Client: How does a nanobody grip a site that mixes exposed hydrophobic side chains, charged groups and backbone in need of hydrogen bonds? My target is the sporulation protein YabP from Eubacteriales: MEKTQNTMSGHKLIMDARKEARITGVEKVISFEPDLVFLITEAGKMKITGKDMHMTNLDIEKGLLDLTGKVDCICYMTDKENGTFSIKRLFK

The starting nanobody is: QVQLQESGGGLVQAGGSLRLSCAASGHSISNYHMGWFRQAPGKEREFVGAILAVGGITSYADSVKDRFTISRDNAKNTVYLEMNNLKPEDTAVYYCAAREVPTELSSGQRGLLYWGQGTQVTVSS

Consultant: It has to cover the greasy parts while giving buried polar groups a partner. All structures and effects here come from computational prediction, so real binding may differ. Numbering runs sequentially along each chain, with no antibody scheme. Each mutant carries replacements in the binder and is compared with the reference, the best design so far.

Client: What do Arg99Asp and Leu105Arg do in CDR3?

Consultant: Arg99 hydrogen-bonds to the backbone of target Leu90 and rests against Phe91, while Leu105 lies on target Met55 and Thr56. Predicted affinity falls sharply. No reliable binding pose emerges; reversing one charge and adding another at a packing contact could each be responsible.

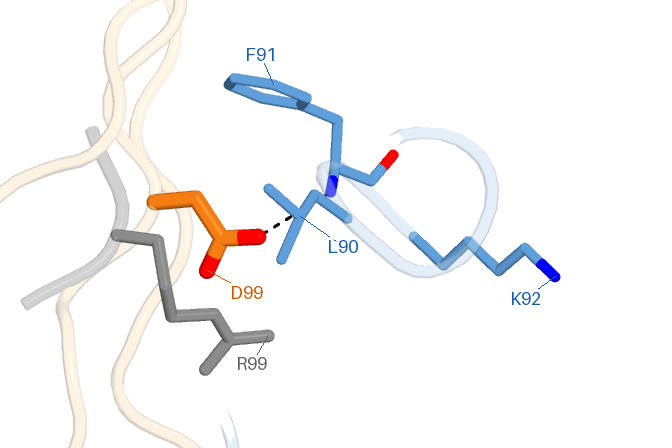
Arg99Asp, with the old side chain gray, the new one orange, and target Leu90, Phe91 and Lys92 blue. In every panel, a dashed line is a polar contact in that particular model; the discussion ignores those that don't recur across predictions.

Client: And Ala97Ser with Leu105Ile?

Consultant: Ala97 touches target Phe91, and Leu105 covers target Met55 and Thr56. Predicted affinity holds about level, so the reference stays. Both new residues keep those contacts, probably because their sizes change so little.

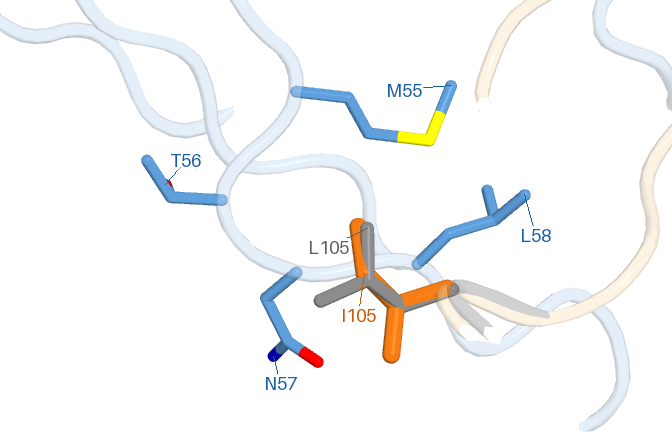
Leu105Ile beside target Met55, Thr56, Asn57 and Leu58.

Client: What about Asn31Leu with Arg99Tyr?

Consultant: Asn31 in CDR1 grazes target Lys28; Arg99 meets the target helix at Leu90 and Phe91. There is a large fall in predicted affinity, and the binder's placement becomes uncertain. Tyrosine may be unable to mimic arginine's backbone bond, though Leu31 could contribute.

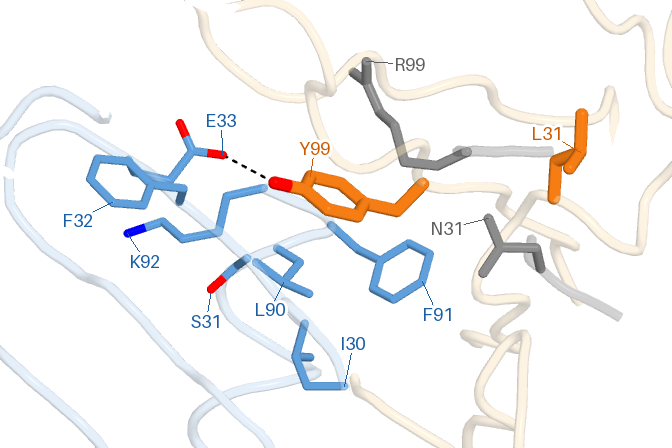
Arg99Tyr and Asn31Leu with target Ile30, Glu33, Leu90 and Phe91.

Client: Suppose we combine His33Asn and Arg110Gly.

Consultant: His33 in CDR1 bonds to the backbone of target Ile30 and touches Leu90. Arg110 in CDR3 forms a salt bridge with target Glu33 and bonds to the Arg89 backbone. Predicted affinity falls steeply, leaving no dependable complex. Both old residues link the target's strands to its helix, so either loss could matter.

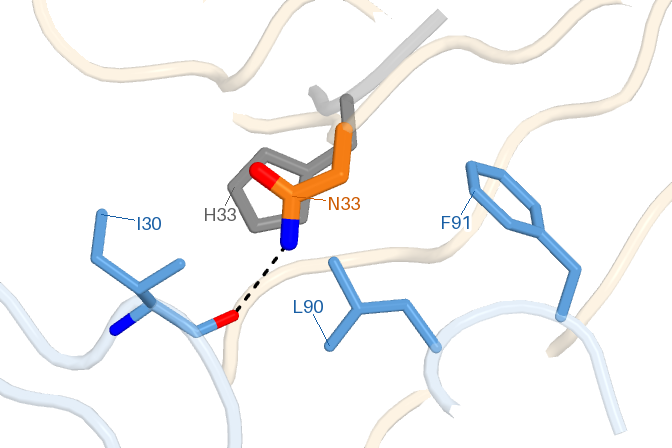
His33Asn near target Ile30, Leu90 and Phe91.

Client: How does Arg99Lys fare alone?

Consultant: This replaces the arginine at target Leu90 and Phe91 while keeping its charge. Predicted affinity falls. Lysine touches both and forms a salt bridge with target Glu33, but loses the backbone bond. Binder Leu105 gains target Asn57, while binder Thr103 and Arg110 lose their backbone bonds to target Ile60 and Arg89. Arginine's branched hydrogen-bonding tip apparently supplies something that charge alone cannot.

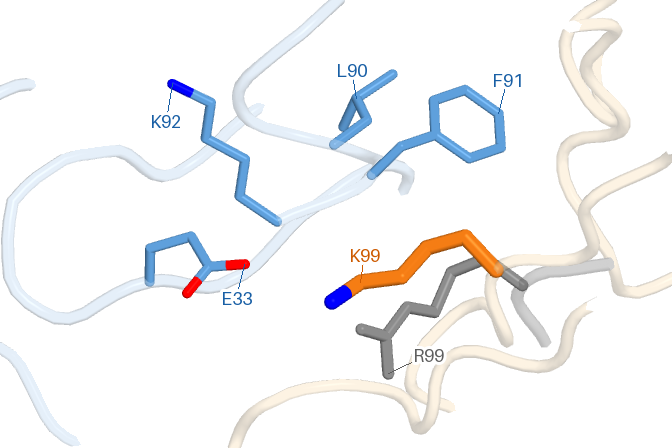
Arg99Lys with target Glu33, Leu90, Phe91 and Lys92.

Client: And Leu105Phe?

Consultant: Leucine sits on target Met55 and Thr56. With phenylalanine, predicted affinity falls. The ring keeps both neighbours and adds Asn57, so the contacts do not explain the loss.

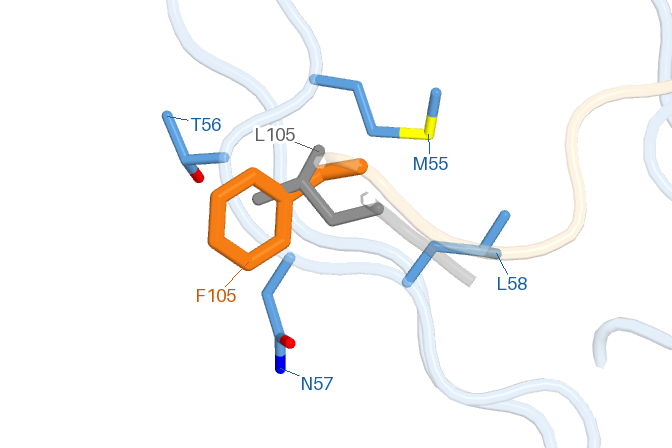
Leu105Phe alongside target Met55 through Leu58.

Client: What follows from Asn31Arg and Leu105Gly?

Consultant: Asn31 only skims target Lys28, whereas Leu105 lies against the strand at target Met55 and Thr56. Predicted affinity falls a long way, with no trustworthy pose. Glycine removes the packing side chain and may loosen CDR3, but its effect cannot be separated from the arginine's.

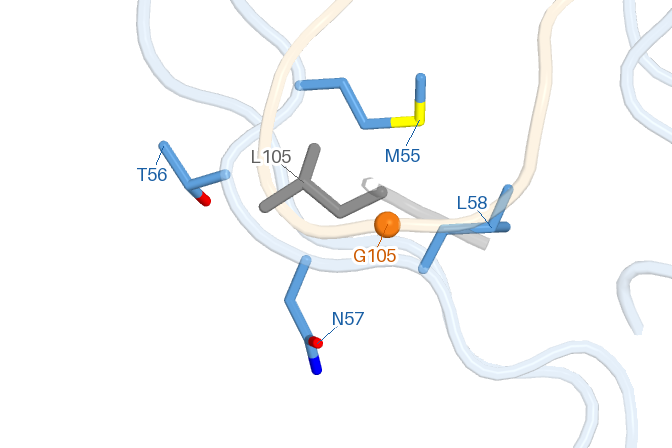
Leu105Gly beside target Met55 through Leu58.

Client: Take Arg99Thr with Leu105Ile.

Consultant: Arg99 contacts target Leu90 and Phe91, and Leu105 contacts target Met55 and Thr56. The fall in predicted affinity is large, and the complex is unresolved. Since Ile105 is tolerated alongside Ser97, suspicion leans toward threonine, which is probably too short to reach the target backbone.

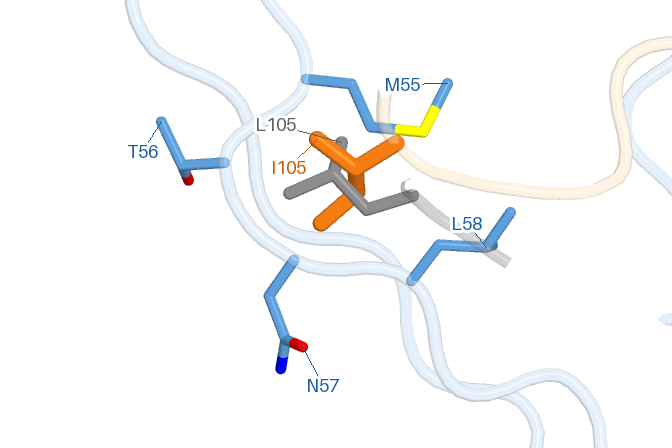
Leu105Ile with target Met55, Thr56, Asn57 and Leu58.

Client: What about Glu104Lys with Gln109Glu?

Consultant: In CDR3, Glu104 brushes target Leu58, while Gln109 touches target Phe32 and Met55 and bonds to the latter's backbone. Predicted affinity rises, and both replacements enter the reference. Glu109 keeps those contacts and adds a hydrogen bond to target His54; Lys104 stays peripheral. A carboxylate suits a histidine donor, though the charge reversal at 104 might also help.

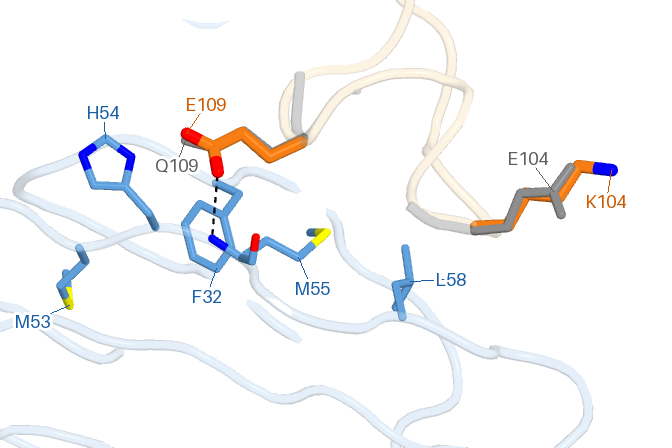
Gln109Glu and Glu104Lys with target Phe32, His54, Met55 and Leu58.

Client: And Gly35Trp with Lys104Val?

Consultant: Gly35 in CDR1 lies just within reach of target Phe91, as Lys104 does of target Leu58. Predicted affinity falls heavily, and no convincing arrangement appears. Tryptophan may crowd the space Phe91 occupies, although valine's share is unknown.

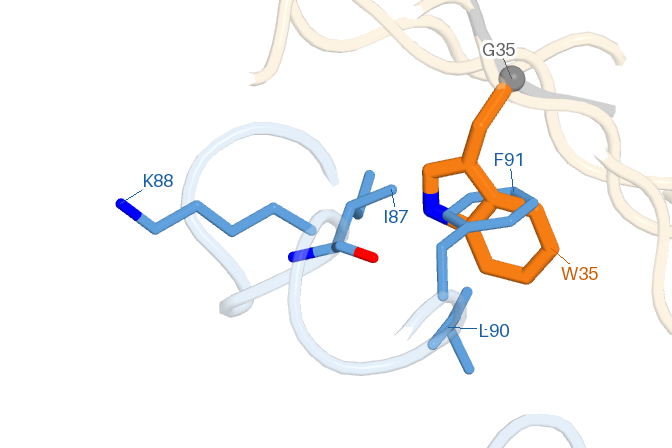
Gly35Trp laid onto the reference pose, with target Ile87, Lys88, Leu90 and Phe91.

Client: What does Arg110Ile do?

Consultant: In this reference, Arg110 pairs with target Glu33 and bonds to the backbones of Arg89 and Lys92. Predicted affinity falls sharply. Isoleucine finds no lasting partner, and binder Pro102 loses target Leu58. The position seems to need arginine's reach, charge and hydrogen-bond donors.

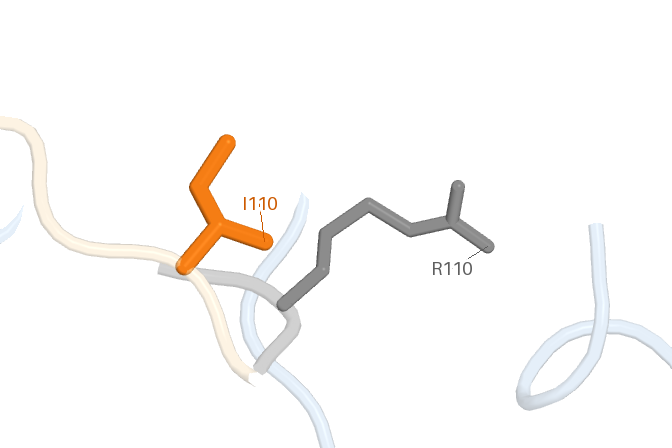
Arg110Ile, with the old binder laid onto the new pose.

Client: How about Pro102Leu and Glu109Arg?

Consultant: Pro102 in CDR3 rests on target Val29 and Leu58; Glu109 engages target Phe32, His54 and Met55. Predicted affinity falls far below the reference, with no clear pose. Losing proline may relax the loop, and arginine cannot accept hydrogen bonds as glutamate does. Either could account for it.

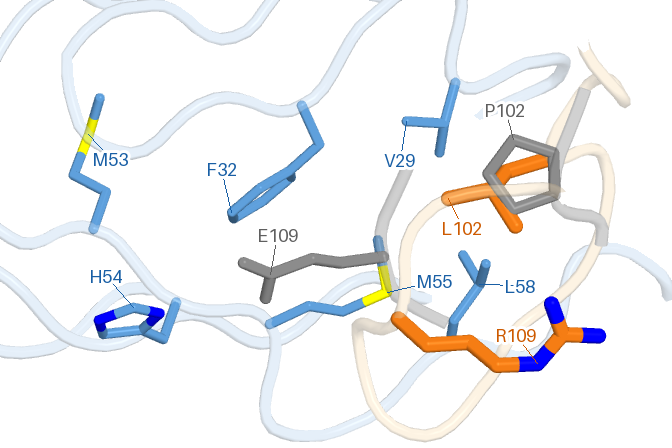
Glu109Arg and Pro102Leu laid onto the reference pose, with target Val29, Phe32, His54, Met55 and Leu58.

Client: Consider Leu52Arg with Leu105Phe.

Consultant: Leu52 in CDR2 touches target Ile87, and Leu105 covers target Met55 and Thr56. A steep fall in predicted affinity follows, and the docking is uncertain. Phe105 is already unfavourable alone in the starting design; a long cation beside hydrophobic Ile87 may add to the cost.

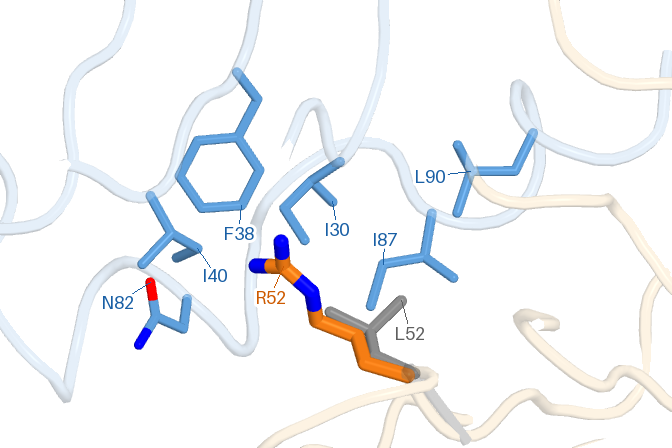
Leu52Arg laid onto the reference pose, with target Ile30, Phe38, Ile40, Ile87 and Leu90.

Client: And Ile57Leu with Pro102Leu?

Consultant: Ile57 in CDR2 hardly reaches target Asn82, while Pro102 meets target Val29 and Leu58. Predicted affinity falls greatly, without a credible complex. Both mutants containing Leu102 fare poorly, which hints that proline's rigidity matters, but neither isolates it.

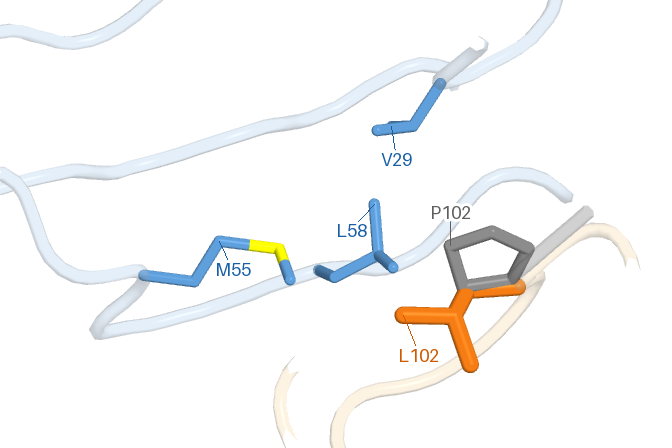
Pro102Leu near target Val29, Met55 and Leu58.

Client: What happens with Leu52Gln and Thr58Asp?

Consultant: Leu52 touches target Ile87, and Thr58, also in CDR2, has no consistent partner. Predicted affinity rises, so both carry forward. Gln52 keeps the Ile87 contact, while Asp58 nestles against target Ser86 and Ile87, bonding to the serine and to the Ile87 backbone. Aspartate often suits such donors near a helix's start, though the credit may be shared.

Elsewhere, binder His33 trades target Leu90 for Ile87 and Phe91, and binder Glu109 settles against target His54. Binder Ala50 and Val54 ease away from target Phe91 and Ile30, respectively.

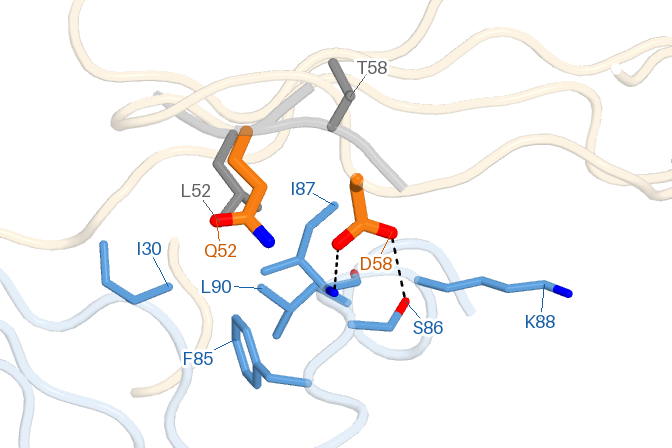
Thr58Asp and Leu52Gln with target Ile30, Phe85, Ser86 and Ile87.

Client: What about Gly35Leu?

Consultant: Gly35 makes only glancing contact with target Phe91. Predicted affinity falls sharply, and the binder has no settled placement. This single replacement suggests that glycine is useful for the room it leaves, which also fits the tryptophan mutant.

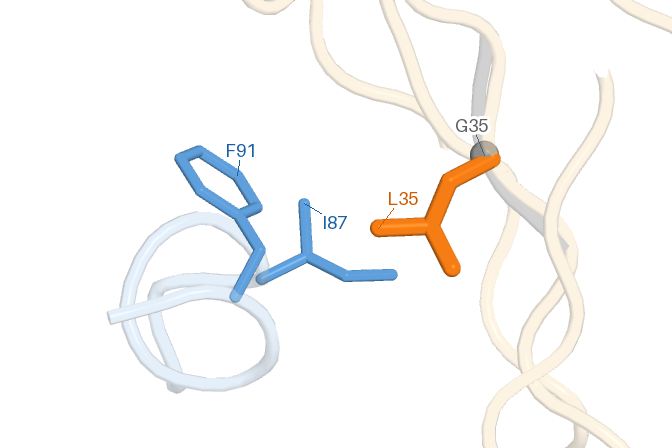
Gly35Leu beside target Ile87 and Phe91.

Client: And Ala50Leu?

Consultant: Ala50 in CDR2 now scarcely reaches target Ile87 and Phe91. Predicted affinity rises, making this the reference. Leucine presses against both, and against target Lys88, probably filling a largely hydrophobic gap. A faint contact can thus mean spare room, as seems likely here, or necessary clearance, as at binder position 35.

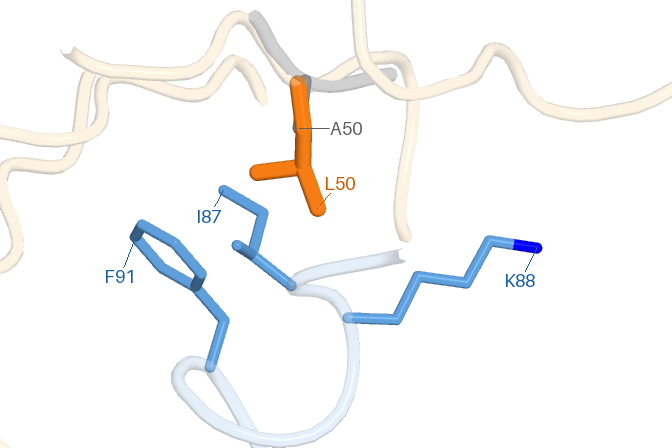
Ala50Leu with target Ile87, Lys88 and Phe91.

Client: Which design is best overall?

Consultant: The one carrying Ala50Leu, Leu52Gln, Thr58Asp, Glu104Lys and Gln109Glu. Its predicted affinity is far above the start's, and its interface is modelled with confidence. Its sequence is: QVQLQESGGGLVQAGGSLRLSCAASGHSISNYHMGWFRQAPGKEREFVGLIQAVGGIDSYADSVKDRFTISRDNAKNTVYLEMNNLKPEDTAVYYCAAREVPTKLSSGERGLLYWGQGTQVTVSS

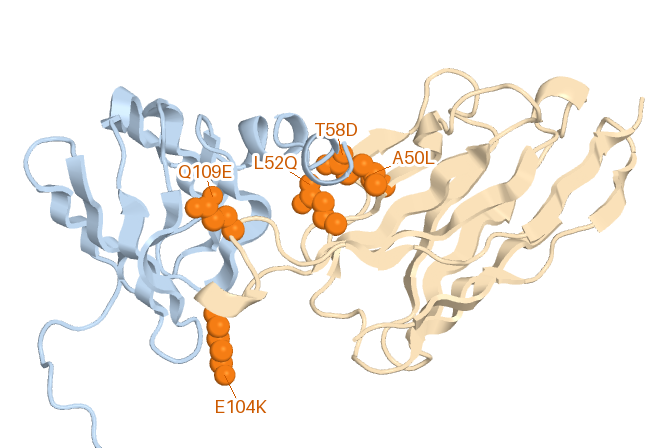
The whole final complex, with the target pale blue, the binder pale orange and the side chains that differ from the start as orange spheres.

Client: So what does this target want from a binder?

Consultant: The predictions favor a mostly hydrophobic cradle for target Phe91, lined by binder His33, Phe37, Leu50, Ala97 and Leu113, with Gly35 leaving space. They favor arginine at binder positions 99 and 110, both bonding to the helix backbone and the latter pairing with target Glu33. Acidic Asp58 and Glu109 in the binder suit target Ser86 and His54, though each arrives with a second replacement. Along the target strands, binder Pro102 and Leu105 supply compact packing, and binder Thr103 pairs its backbone with target Ile60.

In the binder, the predictions argue against bulk at 35, an aromatic ring at 105, and giving up either arginine, even for lysine at 99.